Biochemist: What surface of the target does the binder cover?

Structural biologist: Mostly loops, along with parts of neighbouring strands and a bit of helix. The target is a cupin type-2 domain-containing protein from a Gemmatimonadota bacterium, and the binder is a nanobody. All structures and outcomes here are computed, and nothing is measured.

Biochemist: I have both sequences, numbered sequentially rather than by an antibody scheme.

Target: MNVVHRKPAHEDDRGAITDILEDNDVECVTIISSTEGAVRGNHYHKQTIQYTYLISGSMRVLEQEVDGPVEERVLQPGDLLTTPPTIRHTFVAIEDSTFIACAHGSRRGKQYEEDTYRLEEPLWPRPA

Starting nanobody: EVQLVESGGGLVQAGGSLRLSCVASGITVRRASLAWYRQPPGNERDWVATIVLQYTAYADSVKGRFTVSRDNAKNTLYLQMNSLEPEDTATYYCWDNRNEIWGQGTLVTVSS

Computed backbone of the complex, before any changes:
């Protein structure tokens, strides 16, 4: 699982400036809010890289490589997750959360949805 | 204008190897998300492999036998196909999902 904490590039008495992504191509940037307990994902992509930056709250992330074990981590504000093609992924809001989702390899809407493959067995809820 | 041109298809015996090329113009292969698809005779196009940045991904049916790569200086995408089987017989296409561009395809025929 690829998670990097993004530190402010500049900080003074007016506040902070944080660069989330540098020298990365993205075709869309989406802000998402999830209420406590909301589940998003349970899917993978074949040609899309997704970047997820947590603004506020906390989220459980579950990821699985093909034929691999499920990996799990709690994201904190300032964390940037990179999810490559074929990585199964699911996000669970531990509390009300706001995050930015960026995508490269597909545009938002129909093109993104056509590159979205739902899991037959979800990562969350956990299997019995 | 984005263009993708495949080449390197042909007739090969089972167990053989073949390397396909896809020359791109109007995009930079170093930064693009590019894929190989194949269409067996009388069937739909199936995803084969993706390369995007440092990441590669493969369909289960080709994993361990096929390798996707690129040459940034030549702006070219490659598919190295080893241990070919008759079931690999198809027209092979490169695909740029973001721009919705297919190449013309190159035919690979694997004989027993």
């Amino acid at each position: 699982m690829n998670v990097v904490h993004r530190k402010p590039a500049h900080e003074d008495d007016r506040g902070a400036i944080t660069d989330i992504l540098e020298d990365n191509d993205v075709e869309c940037v989406t802000i998402i809010s999830s209420t406590e307990g909301a589940v998003r994902g349970n899917h993978y992509h074949k040609q899309t890289i997704q970047y997820t930056y947590l603004i506020s709250g906390s989220m459980r992330v579950l990821e699985q490589e093909v034929d691999g074990p499920v990996e799990e981590r709690v994201l904190q504000p300032g964390d940037l997750l990179t999810t490559p093609p074929t990585i199964r992924h699911t996000f669970v809001a531990i509390e009300d959360s706001t995050f930015i989702a960026c995508a490269h390899g597909s545009r938002r809407g129909k093109q993104y949805e056509e590159d979205t493959y739902r899991l037959e067995e979800p990562l969350w809820p956990r299997p019995a | 204008e984005v263009q993708l041109v495949e080449s390197g298809g042909g007739l090969v015996q089972a167990g053989g190897s073949l390397r396909l090329s896809c020359v791109a113009s109007g995009i930079t292969v170093r930064r693009a998300s590019l894929a190989w698809y194949r269409q067996p005779p009388g069937n739909e196009r199936d995803w084969v492999a993706t390369i995007v940045l440092q990441y590669t991904a493969y369909a289960d049916s080709v994993k361990g036998r096929f390798t996707v790569s690129r040459d940034n200086a030549k702006n070219t995408l490659y598919l190295q196909m080893n241990s070919l089987e008759p079931e690999d017989t198809a027209t092979y296409y490169c695909w740029d999902n973001r721009n919705e561009i297919w190449g013309q395809g190159t035919l690979v025929t694997v004989s027993s």

What does Ala57Ile do in the nanobody's CDR2?

Structural biologist: Ala57 rests against the target's Thr86. The mutation brings a large predicted loss. Isoleucine touches both Pro85 and Thr86 of the target, but the binder's Trp47 and Thr50 lose packing contacts, so the extra bulk probably displaces its neighbours.

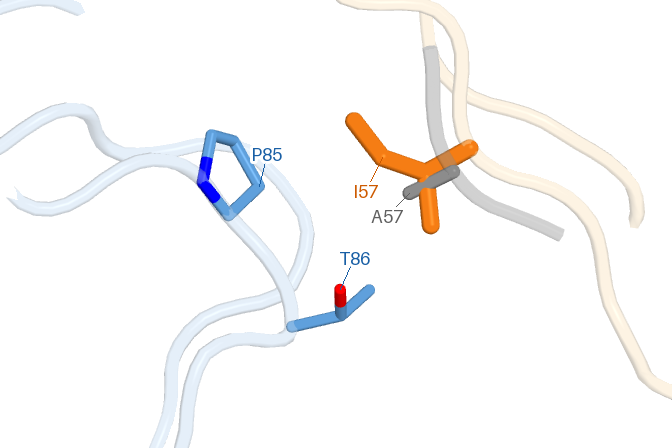
Ala57Ile beside target Pro85 and Thr86, with the old side chain gray, the new one orange and target residues blue. In every panel, a dashed line is a polar contact in that particular model; the text follows the consensus of the predictions, so the two can differ.

Biochemist: And Ala57Trp?

Structural biologist: That replaces the same small contact with target Thr86, and is predicted to be very harmful. No reliable binding arrangement emerges. Together with isoleucine, it suggests there is little spare room here.

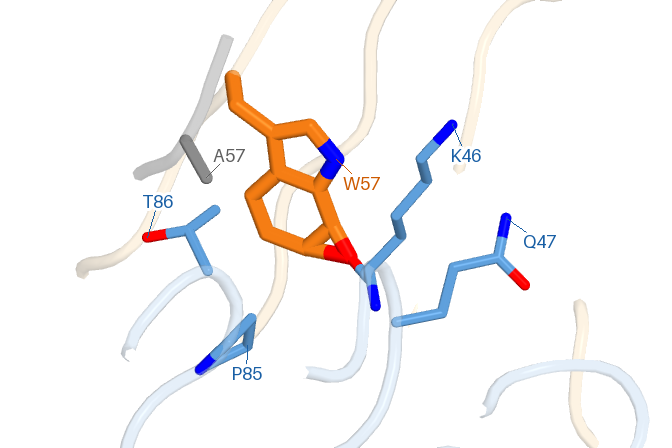
Ala57Trp with target Lys46, Gln47, Pro85 and Thr86.

Biochemist: What about Glu100Ser, in CDR3?

Structural biologist: Glu100 hydrogen-bonds to the target's Gln111. The change is predicted to be harmless, though no gain. Serine makes that bond too, so the charge seems dispensable. The starting design remains the running best.

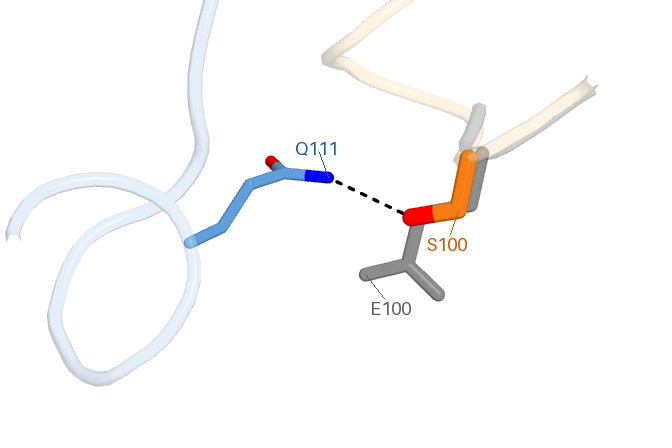
Glu100Ser with target Gln111.

Biochemist: How does Asn97Thr fare in the same loop?

Structural biologist: Asn97 lies against target Gln47 and hydrogen-bonds to the backbone of target Gly105, while its own backbone bonds to target Gln111. The predicted effect is negative. Threonine gains a hydrogen bond to Gln47 but only touches Gly105, and the binder's Trp47 and Thr50 lose some packing. Asparagine's amide may be better placed to reach that backbone.

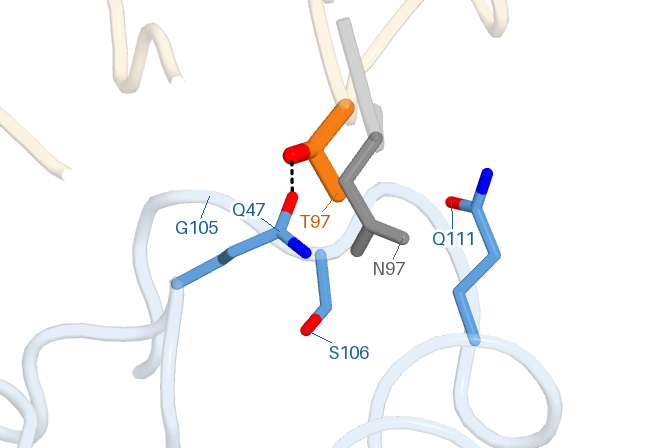
Asn97Thr among target Gln47, Gly105, Ser106 and Gln111.

Biochemist: What happens next door with Arg98Leu?

Structural biologist: Arg98 forms a salt bridge with target Glu27, and its backbone bonds to target Gln111. The modelled interaction gets stronger, making this the running best. Leucine keeps the backbone bond and nestles against the target's Glu27, Ser106 and Arg107. That packing may outweigh the lost salt bridge, and another lost between binder Arg31 and target Asp23.

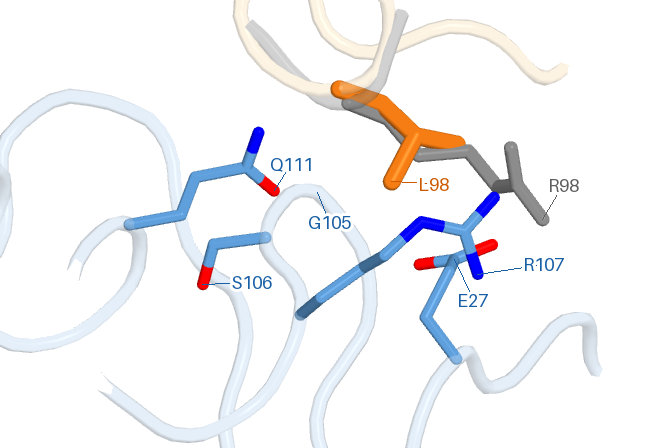
Arg98Leu with target Glu27, Gly105, Ser106, Arg107 and Gln111.

Biochemist: With Leu98 in place, what does Leu53Asp do?

Structural biologist: Leu53, in CDR2, leans on the target's Ile49. The mutation is predicted to be harmful. The nanobody sits differently, with aspartate hydrogen-bonding to the target's Asn24, Tyr51 and Asp25 backbone. Those bonds may not repay the cost of drawing a negative charge out of water beside an acidic loop.

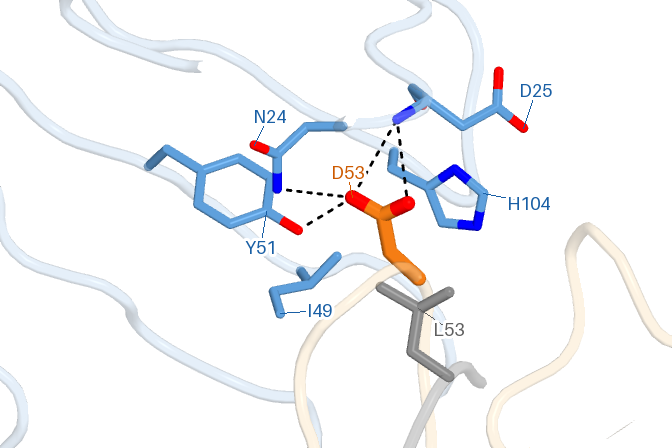
Leu53Asp with target Asn24, Asp25, Ile49, Tyr51 and His104.

Biochemist: And Trp95Gln, at the base of CDR3?

Structural biologist: Trp95 donates a hydrogen bond to target Gln47. This is a predicted gain, so Gln95 joins Leu98 in the running best. Glutamine keeps the bond, and the binder's framework Tyr37 now touches and hydrogen-bonds to Gln47 as well. Removing the bulky ring plausibly lets it in. Binder Tyr55 also picks up target Thr82.

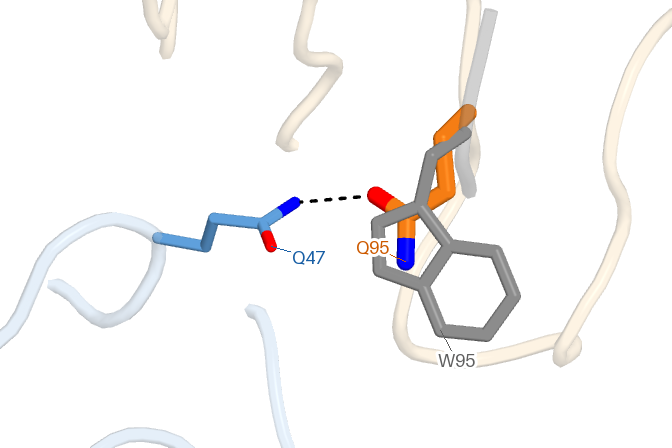
Trp95Gln with target Gln47.

Biochemist: What about Asn99Met?

Structural biologist: Asn99, in CDR3, only grazes the target's Arg107. The predicted effect is neutral, and the mutation isn't kept. Methionine finds no lasting partner, so this side chain probably contributes little.

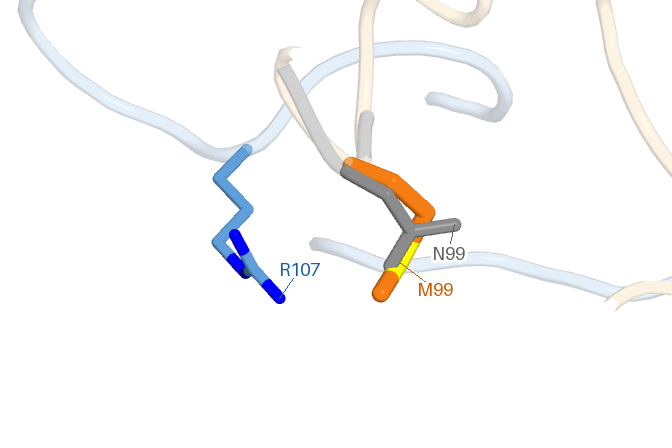
Asn99Met near target Arg107.

Biochemist: How do Arg31Asp and Leu98Gly do together?

Structural biologist: Arg31, in CDR1, makes a salt bridge with target Asp25 and bonds through its backbone to target His104. Leu98 sits against the target's Glu27, Ser106 and Arg107. The modelled interaction gets weaker. Asp31 puts a like charge near Asp25, while Gly98 makes only backbone bonds. Repulsion and lost packing are both plausible causes, and the design can't separate them.

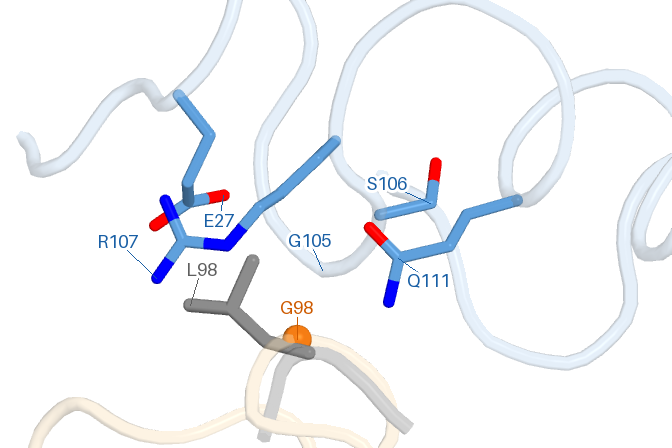
Leu98Gly with target Glu27, Gly105, Ser106, Arg107 and Gln111.

Biochemist: What does Tyr55Arg do in CDR2?

Structural biologist: Tyr55 covers the target's Ile49, Thr82 and Pro84. The predicted effect is strongly negative. The complex has no dependable pose, so I can only infer that a flexible, charged side chain is a poor substitute for a ring on this largely nonpolar patch.

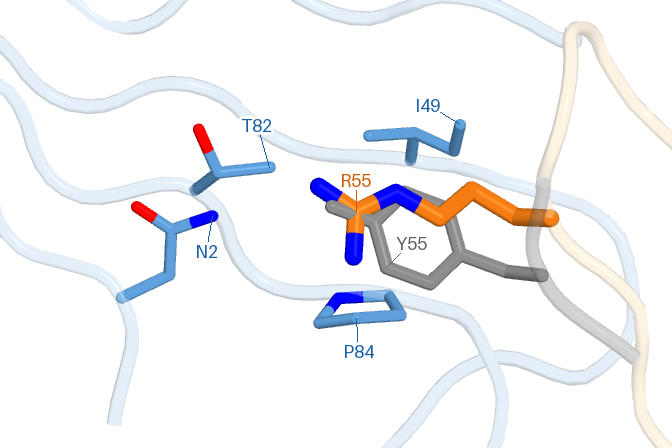
Tyr55Arg with target Asn2, Ile49, Thr82 and Pro84.

Biochemist: And Thr50Arg, in the same loop?

Structural biologist: Thr50 fits against the target's Lys46 and Gln47 and hydrogen-bonds to the Lys46 backbone. A large loss is predicted, again without a trustworthy placement. Arginine is probably too long for this spot, and it would bring positive charge close to the lysine.

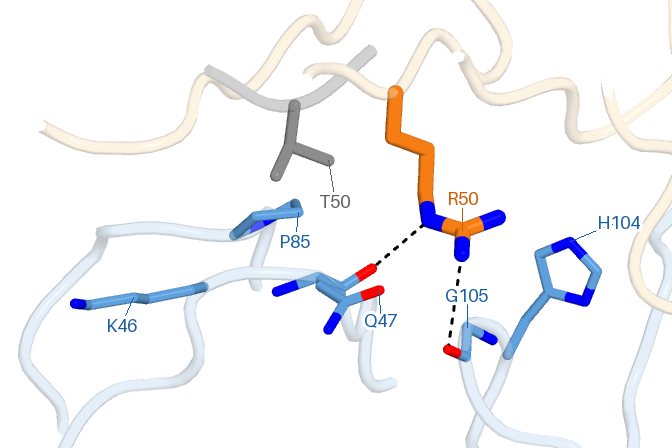
Thr50Arg with target Lys46, Gln47, Pro85, His104 and Gly105.

Biochemist: What about Ser33Gly with Tyr55Phe?

Structural biologist: Ser33, in CDR1, hydrogen-bonds to the backbone of target Gln47, and Tyr55 lies over target Ile49, Thr82 and Pro84. The modelled interaction gets much weaker. Phenylalanine keeps all three contacts, but glycine makes no stable contact, and binder Glu100 loses its bond to target Gln111. I suspect the missing serine bond, though each mutation removes a hydroxyl and neither is tested alone.

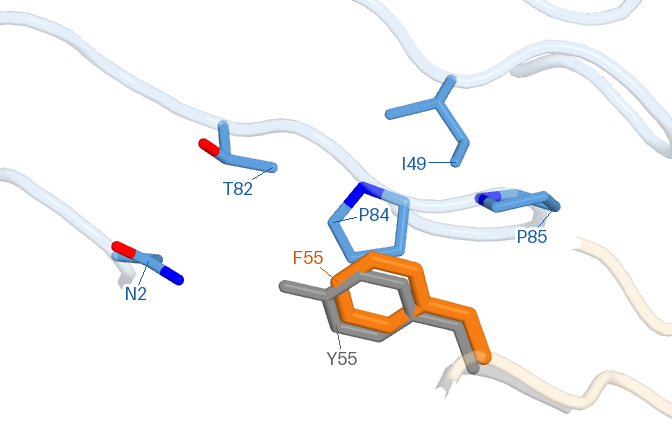
Tyr55Phe with target Asn2, Ile49, Thr82, Pro84 and Pro85.

Biochemist: How does Val52Arg fare?

Structural biologist: Val52, in CDR2, sits against the target's Pro85. The mutation is predicted to be very harmful, and the nanobody's position becomes uncertain. A compact nonpolar contact probably can't accommodate a long, charged side chain.

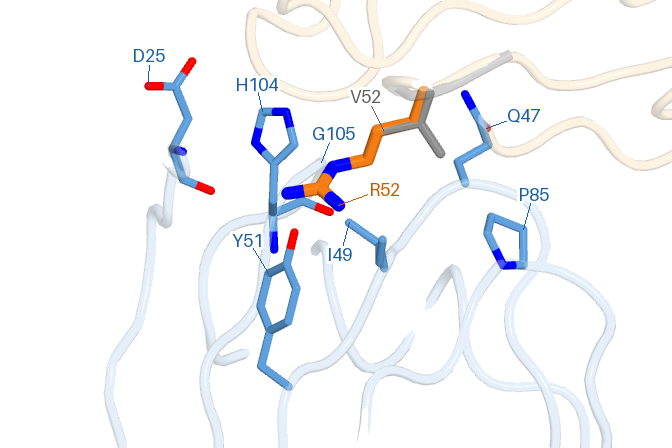
Val52Arg laid onto the earlier design's pose, with target Asp25, Gln47, Ile49, Tyr51, Pro85 and His104.

Biochemist: Back in CDR3, what does Asn97Asp do?

Structural biologist: Asn97 still contacts the target's Gln47, Gly105 backbone and Gln111. The result is a large predicted loss. Aspartate gives up all three for a hydrogen bond to target Ser106. It has nearly the same shape as asparagine but can't donate a side-chain hydrogen bond, so the amide NH₂ may be what the target's backbone needs.

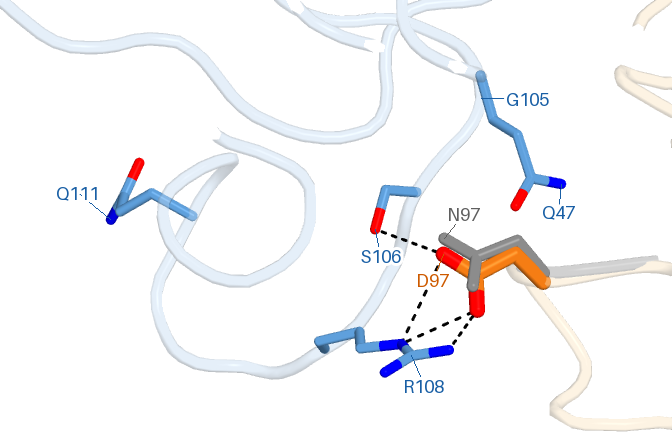
Asn97Asp with target Gln47, Gly105, Ser106, Arg108 and Gln111.

Biochemist: And Arg31Tyr together with Leu98Phe?

Structural biologist: Arg31 pairs with target Asp25, while Leu98 touches target Glu27, Ser106 and Arg107 and bonds through its backbone to target Gln111. The predicted effect is strongly negative. Tyr31 retains only the backbone bond to target His104. Phe98 loses Ser106, and its backbone bonds to Arg107 instead of Gln111. The missing salt bridge, an awkwardly fitting ring, or both could be responsible.

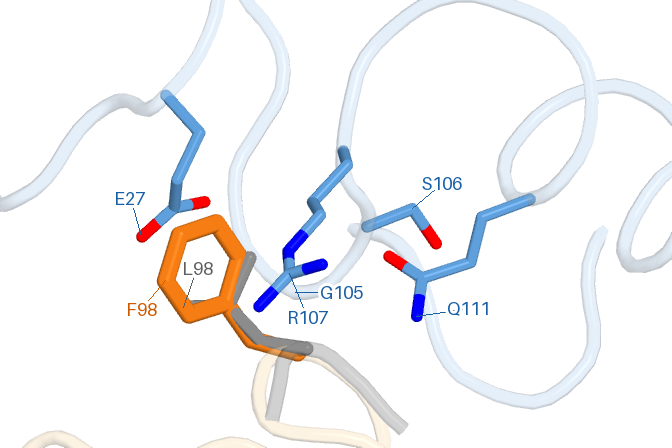
Leu98Phe with target Glu27, Gly105, Ser106, Arg107 and Gln111.

Biochemist: What about Leu53Tyr with Leu98Lys?

Structural biologist: In the running best, Leu53 merely brushes the target's Ile49 and Tyr51, and Leu98 lies against target Glu27, Ser106 and Arg107. The pair is predicted to be helpful, and both mutations are carried forward. Tyr53 rests on target His104 and hydrogen-bonds to the backbone of target Asp25, reaching that acidic loop without adding negative charge. Lys98 restores the salt bridge to Glu27, with backbone bonds to Arg107 and Gln111. Either could supply the gain, especially as arginine made that bridge yet fell behind leucine.

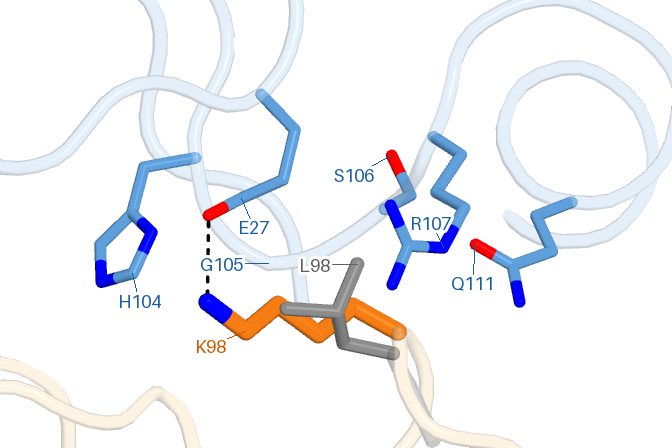
Leu98Lys with target Glu27, His104, Gly105, Ser106, Arg107 and Gln111.

Biochemist: On that design, what does Asn97Ile do?

Structural biologist: Asn97 keeps its place against target Gln47 and its bond to the backbone of target Gly105. With the mutation, the modelled interaction becomes far weaker. Isoleucine touches the target's Gln47, Gly105, Ser106 and Asp115, but its side chain can't hydrogen-bond. Threonine and aspartate also lose the Gly105 bond, which suggests that extra contacts don't replace it.

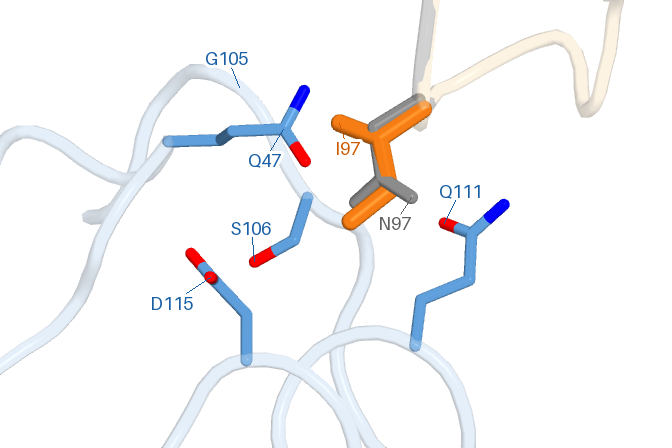
Asn97Ile with target Gln47, Gly105, Ser106, Gln111 and Asp115.

Biochemist: Which design comes out best overall?

Structural biologist: The one carrying Leu53Tyr, Trp95Gln and Arg98Lys relative to the start. It shows a large predicted gain over the starting nanobody, and its interface is modelled with confidence.

Final nanobody: EVQLVESGGGLVQAGGSLRLSCVASGITVRRASLAWYRQPPGNERDWVATIVYQYTAYADSVKGRFTVSRDNAKNTLYLQMNSLEPEDTATYYCQDNKNEIWGQGTLVTVSS

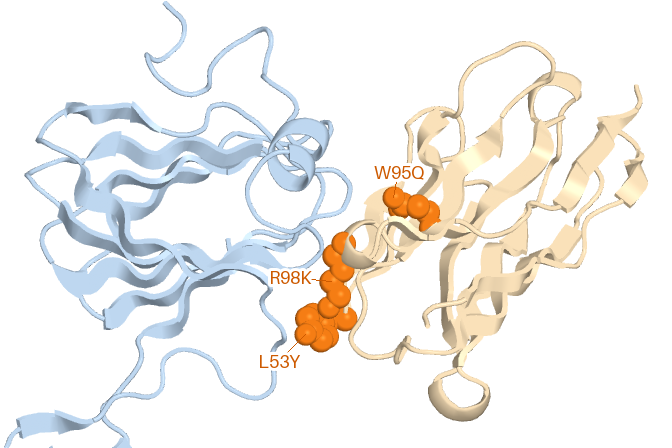
The whole final complex, with the target pale blue, the binder pale orange and the side chains that differ from the start as orange spheres.

Biochemist: So what does this target want from a binder?

Structural biologist: The predictions favor neutral polar side chains around the target's Lys46 and Gln47. The binder's Ser33 and Thr50 bond to the backbone there, while Tyr37 and Gln95 bond to Gln47. Binder Asn97 reaches the backbone of target Gly105, and beats every replacement tried.

Over the target's Ile49, Pro84, Pro85 and Thr86, they favor uncharged, well-fitting binder residues: compact Val52, aromatic Tyr55 and small Ala57, with framework Trp47 alongside. Tyr53 appears to suit target His104, and Arg31 complements target Asp23 and Asp25, although both are supported only by paired mutations. Binder position 98 does well with leucine, or with lysine in the company of Tyr53. Positions 99 and 100 tolerate the changes tried.

The predictions argue against bulk at binder position 57, arginine at 50, 52 or 55, and aspartate at 53, 97 and probably 31. They also caution against trading a well-placed hydrogen bond to the target's backbone for more packing.